# Designing a minibinder against a putative bacterial endonuclease

A tryptophan on a helix is the landmark of this site on the target, a putative endonuclease from bacteria. Its indole offers a broad face for packing and an NH for hydrogen bonding.

Target sequence: MRQRQPAVYIMASKRNGTLYTGVTSNLPRRVWQHREGAGGFSERYDCRLLVWFEMHGTMELAIVREKQIKAGSRAKKLKLIETENPLWRDLWPDIIDGAE

Starting minibinder, 78 residues: SRERREEQERLIRVFERRVARMREDPGMSPSLLARAERALADFRERLEREGPEAFDRLAGPLFLALEDVESEKAAENQ

Predicted structure:
């Protein structure tokens, strides 16, 4: 089954490119919206790669985390990405596979 | 490029695995499975006809169709 939990995520235009931090209750569908350009920011800045995400048990916890990340520096966002995704691979295929 | 083609092939396998799991799911109604099968078949036929440059445009509708099938399956089982 696909994960339908609240999540905080970072989209990127490319390796070390423009970053977008967001929060959602449905990560696969929200990332699809970014990939199709239907999300304003994604259309303007071409942020179509899901490069990092973190699942949370409630939207309240995810929103708190999203605010912490948005308030942080670009360097902190880059560290989040590169710690677990040093190659900046698009993670969307993995989250839509949903086998577990 | 080769990297892009490899990623496209990876996504195709993901979509195929999702439909395969639906075929094996005893809770998946025949009509919902038929919708998923048609969406995958339409995607593959159009991708073959229109070429790899059409991939992103064609993959989105397939993704949404599969999401809708799974949502409706959950609702039918409530």
């Amino acid at each position: 089954m696909r994960q339908r939990q609240p999540a905080v995520y970072i989209m990127a235009s490319k390796r070390n490119g423009t970053l977008y931090t967001g929060v959602t209750s449905n990560l696969p569908r929200r990332v699809w919206q970014h990939r199709e350009g239907a999300g304003g920011f994604s259309e303007r800045y071409d942020c179509r790669l899901l490069v990092w995400f973190e699942m949370h048990g409630t939207m309240e916890l995810a929103i708190v985390r999203e605010k912490q990340i948005k308030a942080g520096s670009r360097a902190k966002k880059l560290k989040l990405i590169e710690t677990e995704n040093p190659l900046w691979r698009d993670l969307w295929p993995d989250i839509i596979d949903g086998a577990e | 490029s080769r990297e892009r083609r490899e990623e496209q092939e990876r996504l195709i396998r993901v979509f195929e695995r999702r439909v395969a799991r639906m075929r094996e799911d005893p809770g998946m109604s025949p009509s919902l499975l038929a919708r998923a099968e048609r969406a995958l078949a339409d995607f593959r036929e159009r991708l073959e006809r229109e070429g790899p440059e059409a991939f992103d445009r064609l993959a989105g509708p397939l993704f949404l169709a599969l999401e809708d099938v799974e949502s409706e399956k959950a609702a039918e089982n409530q």

That tryptophan, Trp32, forms a hydrophobic patch with the target's Pro28, Trp92, Pro93 and Ile96, bordered by charged residues. The binder meets it with Leu11, Val14 and Phe15 from helix 1, and Phe63 and Leu64 from helix 3. All structures and binding effects here are computed, not measured, and may be mistaken. Each candidate makes replacements in the running best, which is initially the starting binder.

## Around the hydrophobic patch

Binding by the p.Glu7Tyr/p.Gly60Ser candidate is predicted to surpass that of the starting design. On helix 1, Glu7 has no stable contact, whereas Tyr7 hydrogen-bonds to target Arg35 and Asp90 and lies against both and Pro93. On helix 3, Gly60 only grazes target Trp32, while Ser60 hydrogen-bonds to it. Both new side chains find polar partners, so neither takes sole credit. This becomes the running best.

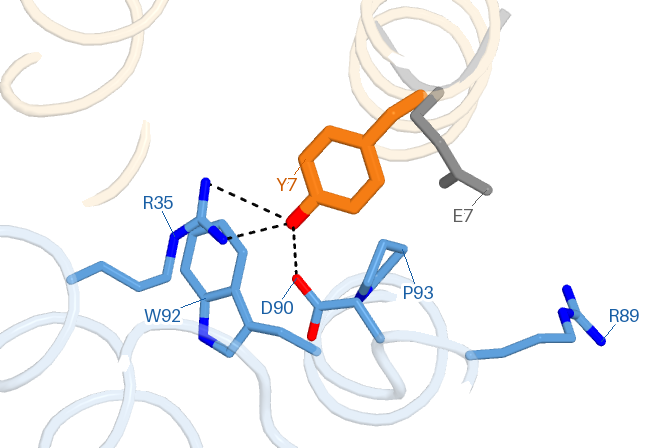
Position 7 in p.Glu7Tyr, with the old side chain gray, the new one orange, and target Arg35, Arg89, Asp90, Trp92 and Pro93 blue. These views use one predicted model apiece and draw its polar contacts as dashes; the description keeps to bonds found in a majority of the models.

On this prediction, p.Val14Ala/p.Phe15Tyr would make binding stronger. Both helix 1 positions keep their target partners: Pro93, Ile96 and Asp97 for the smaller Ala14, and Ile96 for the still aromatic Tyr15. The contacts do not explain the gain. Both replacements are carried forward.

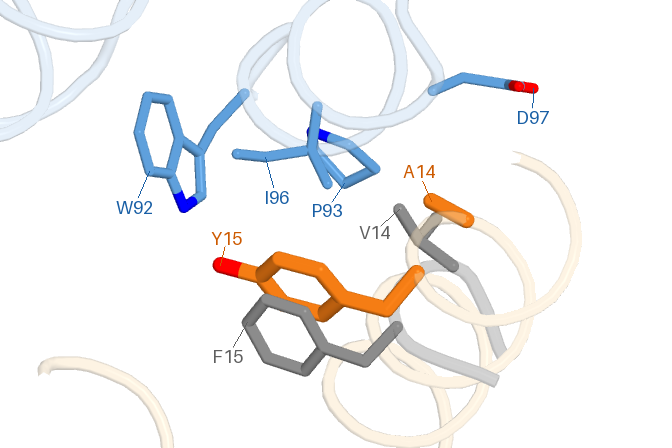
The p.Val14Ala/p.Phe15Tyr pair beside target Trp92, Pro93, Ile96 and Asp97.

## Helix 3 and the polar rim

The p.Ala59Ser form is expected to grip the target far more tightly. Neither alanine nor serine at this helix 3 position makes a lasting target contact. The added hydroxyl might act through the binder's own structure, but that is conjecture. Ser59 joins the running best.

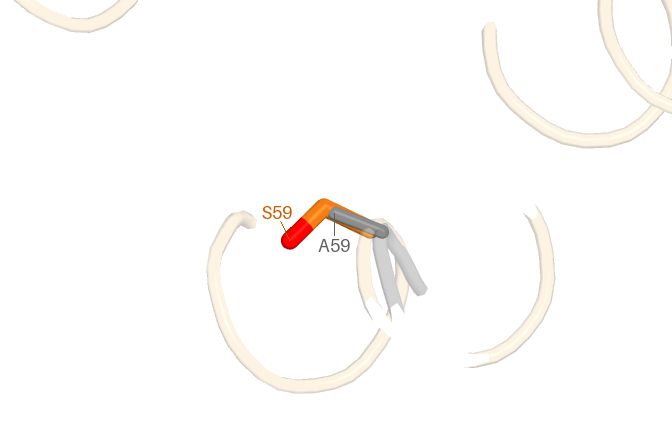
The p.Ala59Ser replacement, with no target residue near enough to draw.

For p.Asp56Phe, the computed verdict is a greatly impaired binder. Asp56, on helix 3, has no regular target partner, and Phe56 merely brushes target Arg35. Meanwhile binder Arg10 loses its hydrogen bond to the target's Asp90 backbone, and binder Leu11 and Arg21 lose their packing against target Ile96 and Ala99, respectively. The bulky ring may shift how the whole binder sits. The running best stands.

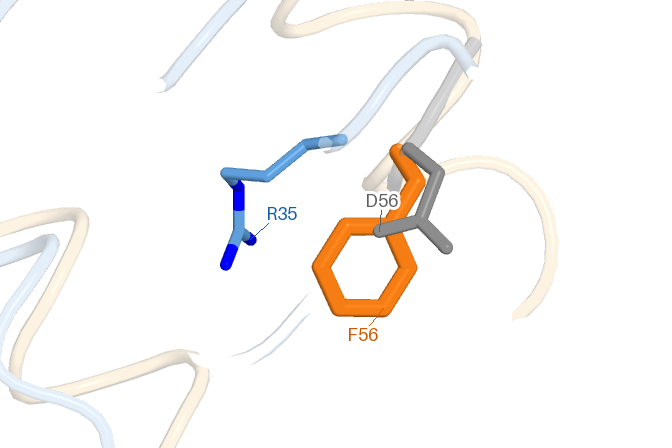
The p.Asp56Phe replacement beside target Arg35.

Modelled binding by p.Asp56Phe/p.Ala74Glu falls far behind that of the running best. Neither original helix 3 residue holds the target, and the candidate has no reliable bound arrangement from which to read new contacts. Phe56 is damaging alone and could suffice to explain this. The pair is dropped.

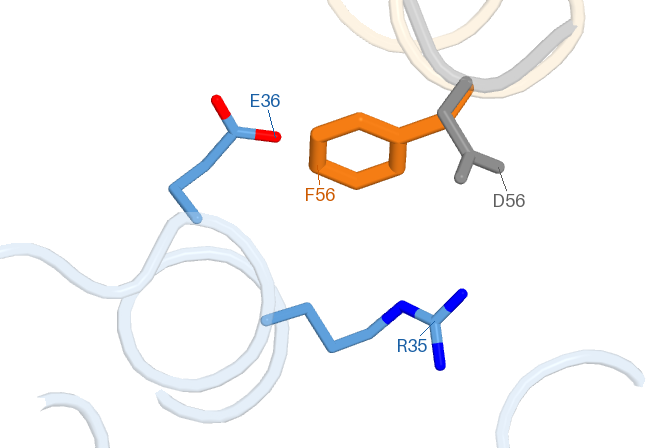
The p.Asp56Phe replacement, overlaid on the earlier design's pose, with target Arg35 and Glu36.

The prediction for p.Asp56Phe/p.Ser71Asp is much weaker binding. Ser71, on helix 3, lightly touches target Arg4, so aspartate could offer a complementary charge, but the complex is too uncertain to show it. Every candidate carrying Phe56 fares badly, pointing to that replacement as the likely cause. Neither change is kept.

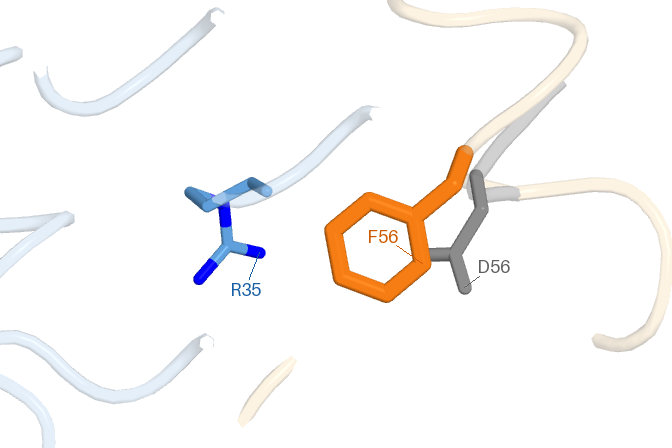
The p.Asp56Phe replacement near target Arg35, superposed on the earlier design's pose.

The p.Tyr7Asp/p.Ser60Met form is predicted to hold the target far less tightly. In the running best, Tyr7 hydrogen-bonds to target Arg35 and Asp90, and Ser60 to target Trp32 and now Glu36 too. The candidate cannot be placed with confidence. Plausibly, aspartate lacks tyrosine's reach and is repelled by target Asp90, while methionine trades a hydroxyl for bulk. Tyr7 and Ser60 stay.

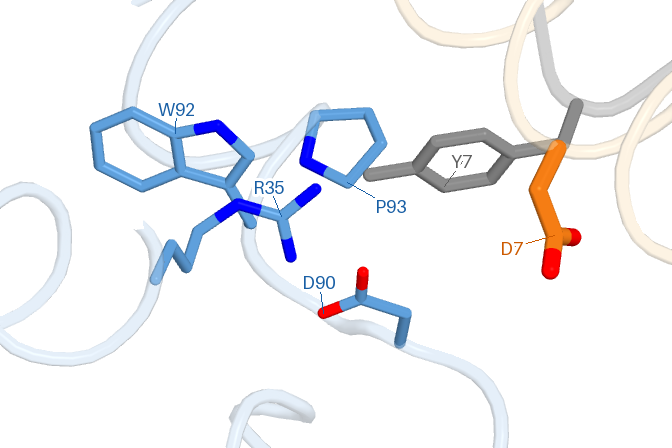
The p.Tyr7Asp replacement with target Arg35, Asp90, Trp92 and Pro93.

The modelled verdict on p.Ser71Asp/p.Ala74Glu is an impaired binder. Where Ser71 skims target Arg4, Asp71 forms salt bridges with target Arg4 and Arg29. Glu74, like the alanine before it, finds no steady partner. The contacts do not account for the loss, though exposed salt bridges often repay little of the cost of shedding water, and extra negative charge may strain an already acidic helix 3. The pair is set aside.

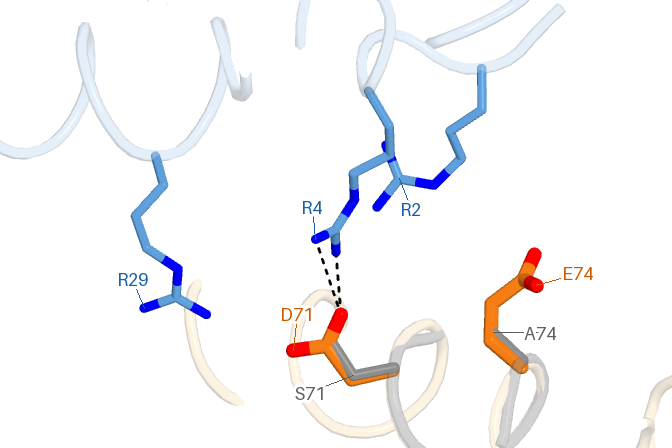
The p.Ser71Asp/p.Ala74Glu pair with target Arg2, Arg4 and Arg29.

## The hydrophobic core and the outlying loop

Binding by p.Tyr15Val/p.Asp68Gln is computed to trail the running best by a wide margin. Binder Tyr15 rests against target Ile96, while Asp68 on helix 3, salt-bridged to target Arg29 at the start, now hardly reaches it. No dependable complex emerges. Valine is shorter than tyrosine and less suited to a helix, which may matter, but the lost charge could also contribute. Neither is adopted.

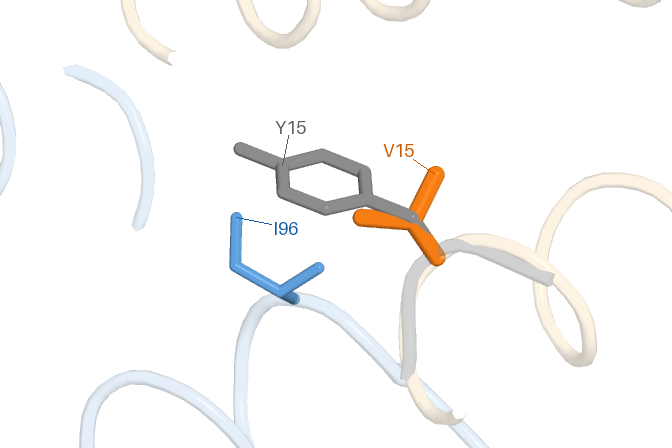
The p.Tyr15Val replacement by target Ile96, laid over the earlier design's pose.

By prediction, p.Gly27Leu would weaken binding greatly. Binder Gly27 lies in a loop without a stable target contact, and the candidate's placement is unresolved. Glycine permits backbone angles that leucine disfavors, so the loop may need it to position the helices. Gly27 remains.

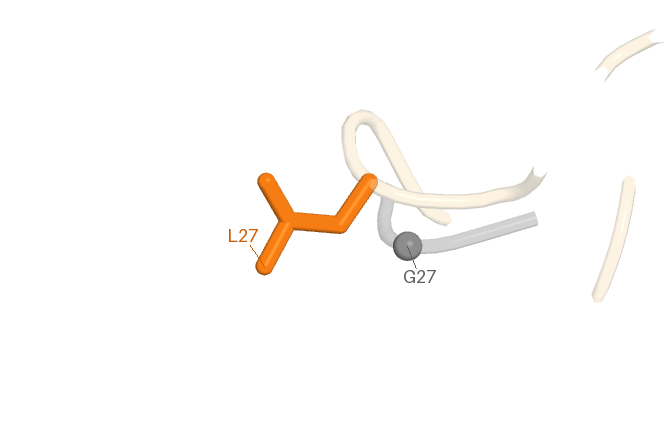
The p.Gly27Leu replacement on the earlier design's pose, with no target residue within drawing range.

The p.Asp25Glu/p.Phe63Leu form is expected to grip much more loosely. The binder's loop residue Asp25 makes no regular contact, but Phe63 nestles among target Pro28, Arg29, Trp32, Trp92 and Ile96. Leucine probably fills that space less well, although the new contacts are uncertain and the loop change is not tested separately. The running best is unchanged.

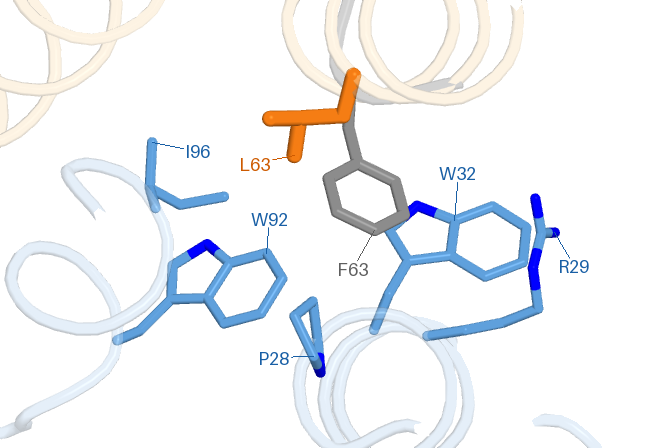
The p.Phe63Leu replacement, overlaid on the earlier design's pose, among target Pro28, Arg29, Trp32, Trp92 and Ile96.

For p.Tyr15Ala/p.Glu67Arg, the predicted verdict is a severely impaired binder. Alanine removes the ring that meets target Ile96. Glu67 on helix 3, initially paired with target Arg4, only skirts target Asn26, Pro28 and Arg29 in the running best. Lost packing and repulsion between binder Arg67 and target Arg29 are both plausible, but there is no trustworthy structure to check. Both replacements are discarded.

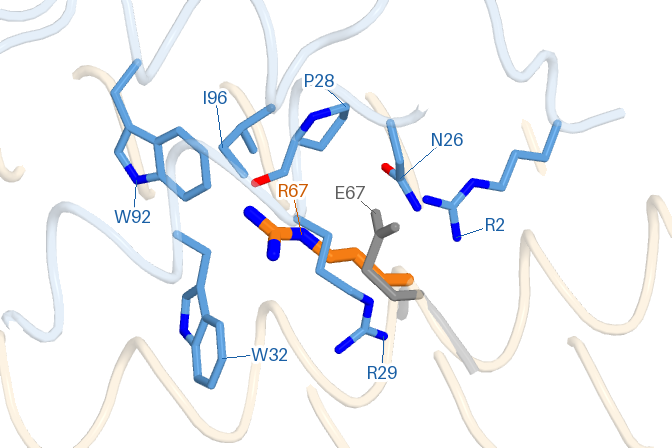
The p.Glu67Arg replacement on the earlier design's pose, with target residues including Arg2, Asn26, Pro28 and Arg29.

Predicted binding by p.Tyr7Asp/p.Leu64Ser falls far short of the running best. The binder gives up Tyr7, with its hydrogen bonds and packing, and Leu64, which covers target Trp32. Small, polar serine seems a poor substitute against an indole face. However, the bound geometry is unclear and Asp7 also appears in an earlier poor candidate, so the blame cannot be divided. Neither is retained.

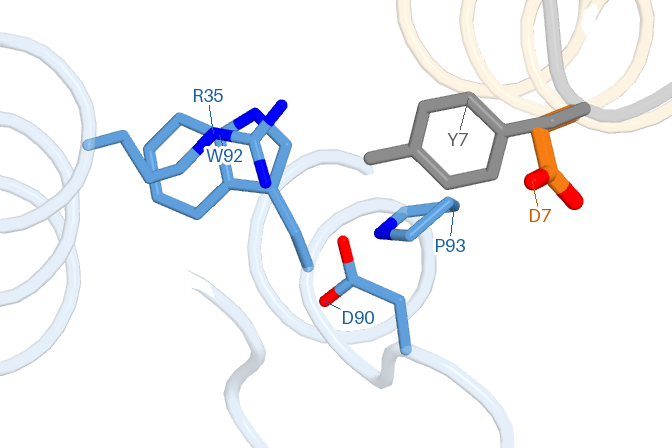
The p.Tyr7Asp replacement, superposed on the earlier design's pose, near target Arg35, Asp90, Trp92 and Pro93.

As modelled, p.Leu11Asn/p.Tyr15Trp would make binding far weaker. Leu11 packs against target Trp92, Pro93 and Ile96; Asn11 keeps only the Pro93 packing and adds a hydrogen bond to Trp92. Trp15 still meets target Ile96, but binder Phe63 no longer does. The new hydrogen bond apparently cannot compensate for a less complete hydrophobic core. Leu11 and Tyr15 stay.

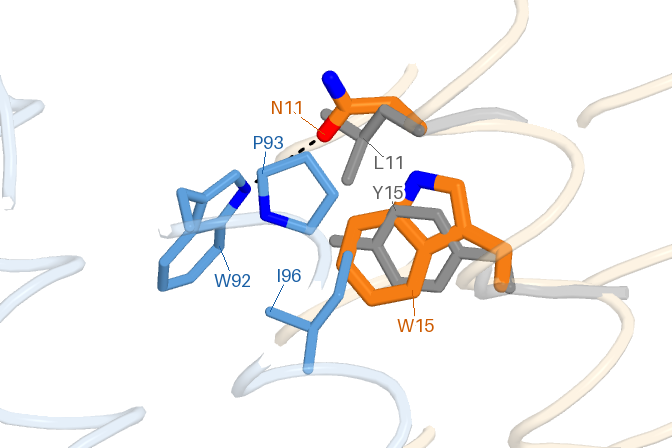
The p.Leu11Asn/p.Tyr15Trp pair against target Trp92, Pro93 and Ile96.

## The charged flanks

The p.Glu67Ile form has a far looser predicted grip. Binder Glu67 makes only glancing contact with target Asn26, Pro28 and Arg29, yet isoleucine leaves no convincing bound arrangement. Such light contacts explain little. Glutamate may supply longer-range attraction to the target's nearby arginines, or support its own helix. It is kept.

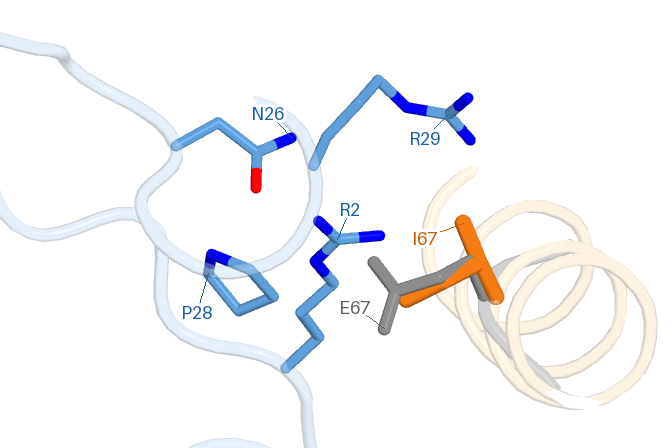
The p.Glu67Ile replacement, laid over the earlier design's pose, with target Arg2, Asn26, Pro28 and Arg29.

The computed verdict on p.Tyr7Lys/p.Arg10His is a much poorer binder. Lys7 keeps none of tyrosine's contacts. Arg10, also on helix 1, forms a salt bridge with target Asp94 and a hydrogen bond to the Asp90 backbone, whereas His10 retains only its packing against target Pro93. Binder Leu11 and Ala14 also lose target Ile96 and Asp97, respectively. Any relief from removing Arg10's charge near target Arg89 seems outweighed, and the pair is rejected.

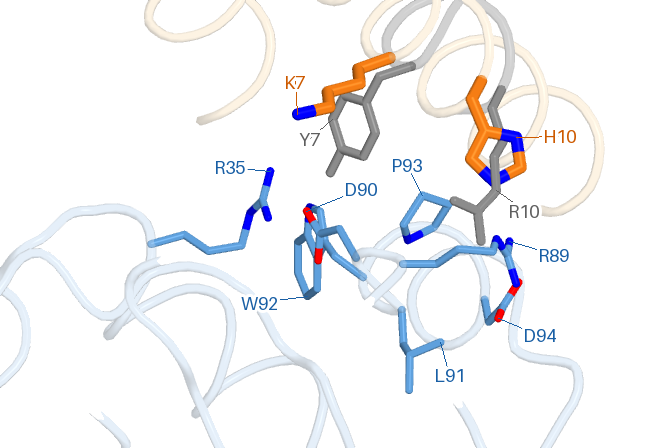
The p.Tyr7Lys/p.Arg10His pair with target residues including Arg35, Arg89, Asp90, Pro93 and Asp94.

On this prediction, p.Ser71Met would make binding weaker. Methionine loses serine's faint contact with target Arg4, and binder Ser60 loses its hydrogen bond to target Glu36. With the aspartate candidates also behind, a small neutral residue may suit this edge. Ser71 stays.

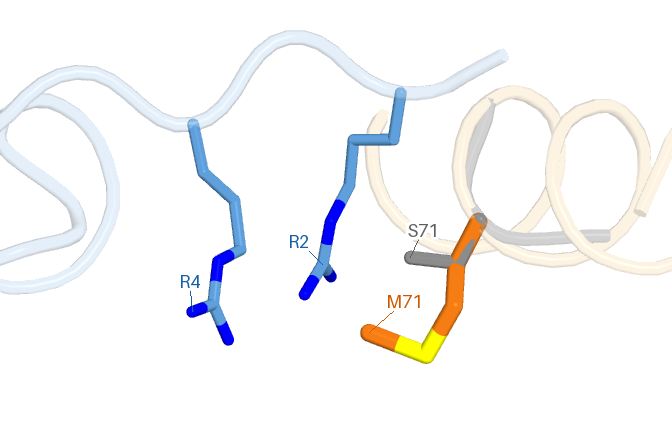
The p.Ser71Met replacement near target Arg2 and Arg4.

The p.Glu67Ser form is modelled to grip far less tightly. Ser67 gives up glutamate's marginal contacts, and binder Arg21 on helix 1 no longer lies against target Ala99. Serine, isoleucine and arginine differ widely but all remove a negative charge, which suggests that the charge matters here. The replacement is not carried forward.

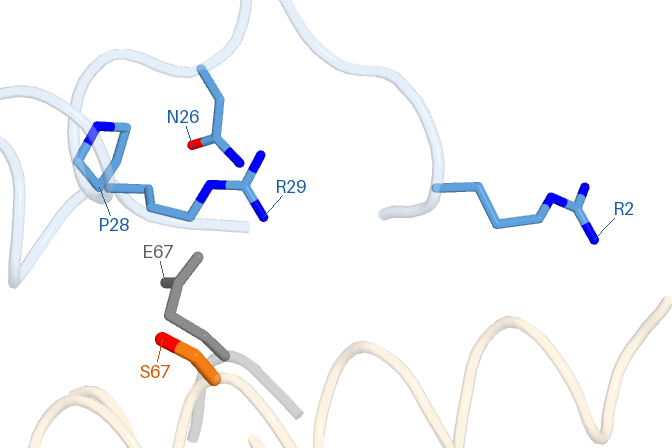
The p.Glu67Ser replacement beside target Arg2, Asn26, Pro28 and Arg29.

## The whole interface

The best design overall is p.Glu7Tyr/p.Val14Ala/p.Phe15Tyr/p.Ala59Ser/p.Gly60Ser. Its interface is confidently modelled, and its predicted binding far exceeds that of the start.

Final sequence: SRERREYQERLIRAYERRVARMREDPGMSPSLLARAERALADFRERLEREGPEAFDRLSSPLFLALEDVESEKAAENQ

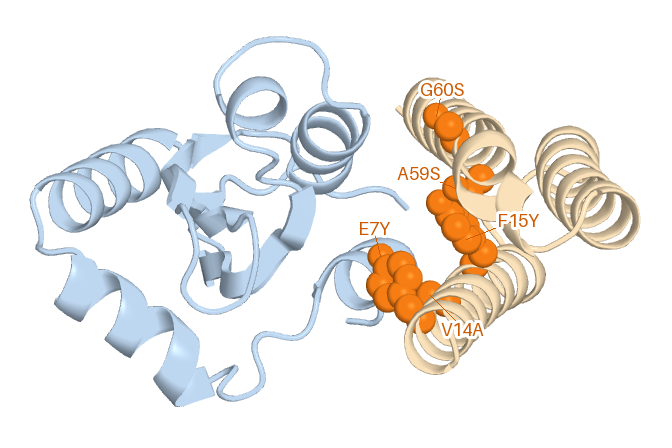
The final complex, with the target pale blue, the binder pale orange and side chains that differ from the start as orange spheres.

The predictions favor a binder that covers the target's hydrophobic patch with Phe63, Leu64 and Leu11, alongside a small residue at 14 and tyrosine at 15. Around this core they favor hydroxyl-bearing side chains: Tyr7 for target Arg35 and Asp90, and Ser60 for target Trp32 and Glu36. Binder Arg10 pairs with target Asp94, and binder Arg17 and Arg21 with target Asp97. These preferences rest on paired replacements or, for Arg17 and Arg21, on modelled contacts alone.

Single replacements favor the binder's Ser59, Gly27, Asp56, Glu67 and Ser71, even though these make little or no contact. The predictions argue against phenylalanine at 56, leucine at 27, loss of the acid at 67, and trading large core residues for smaller or more polar ones. They also caution against trusting a new salt bridge or hydrogen bond without checking the rest of the interface.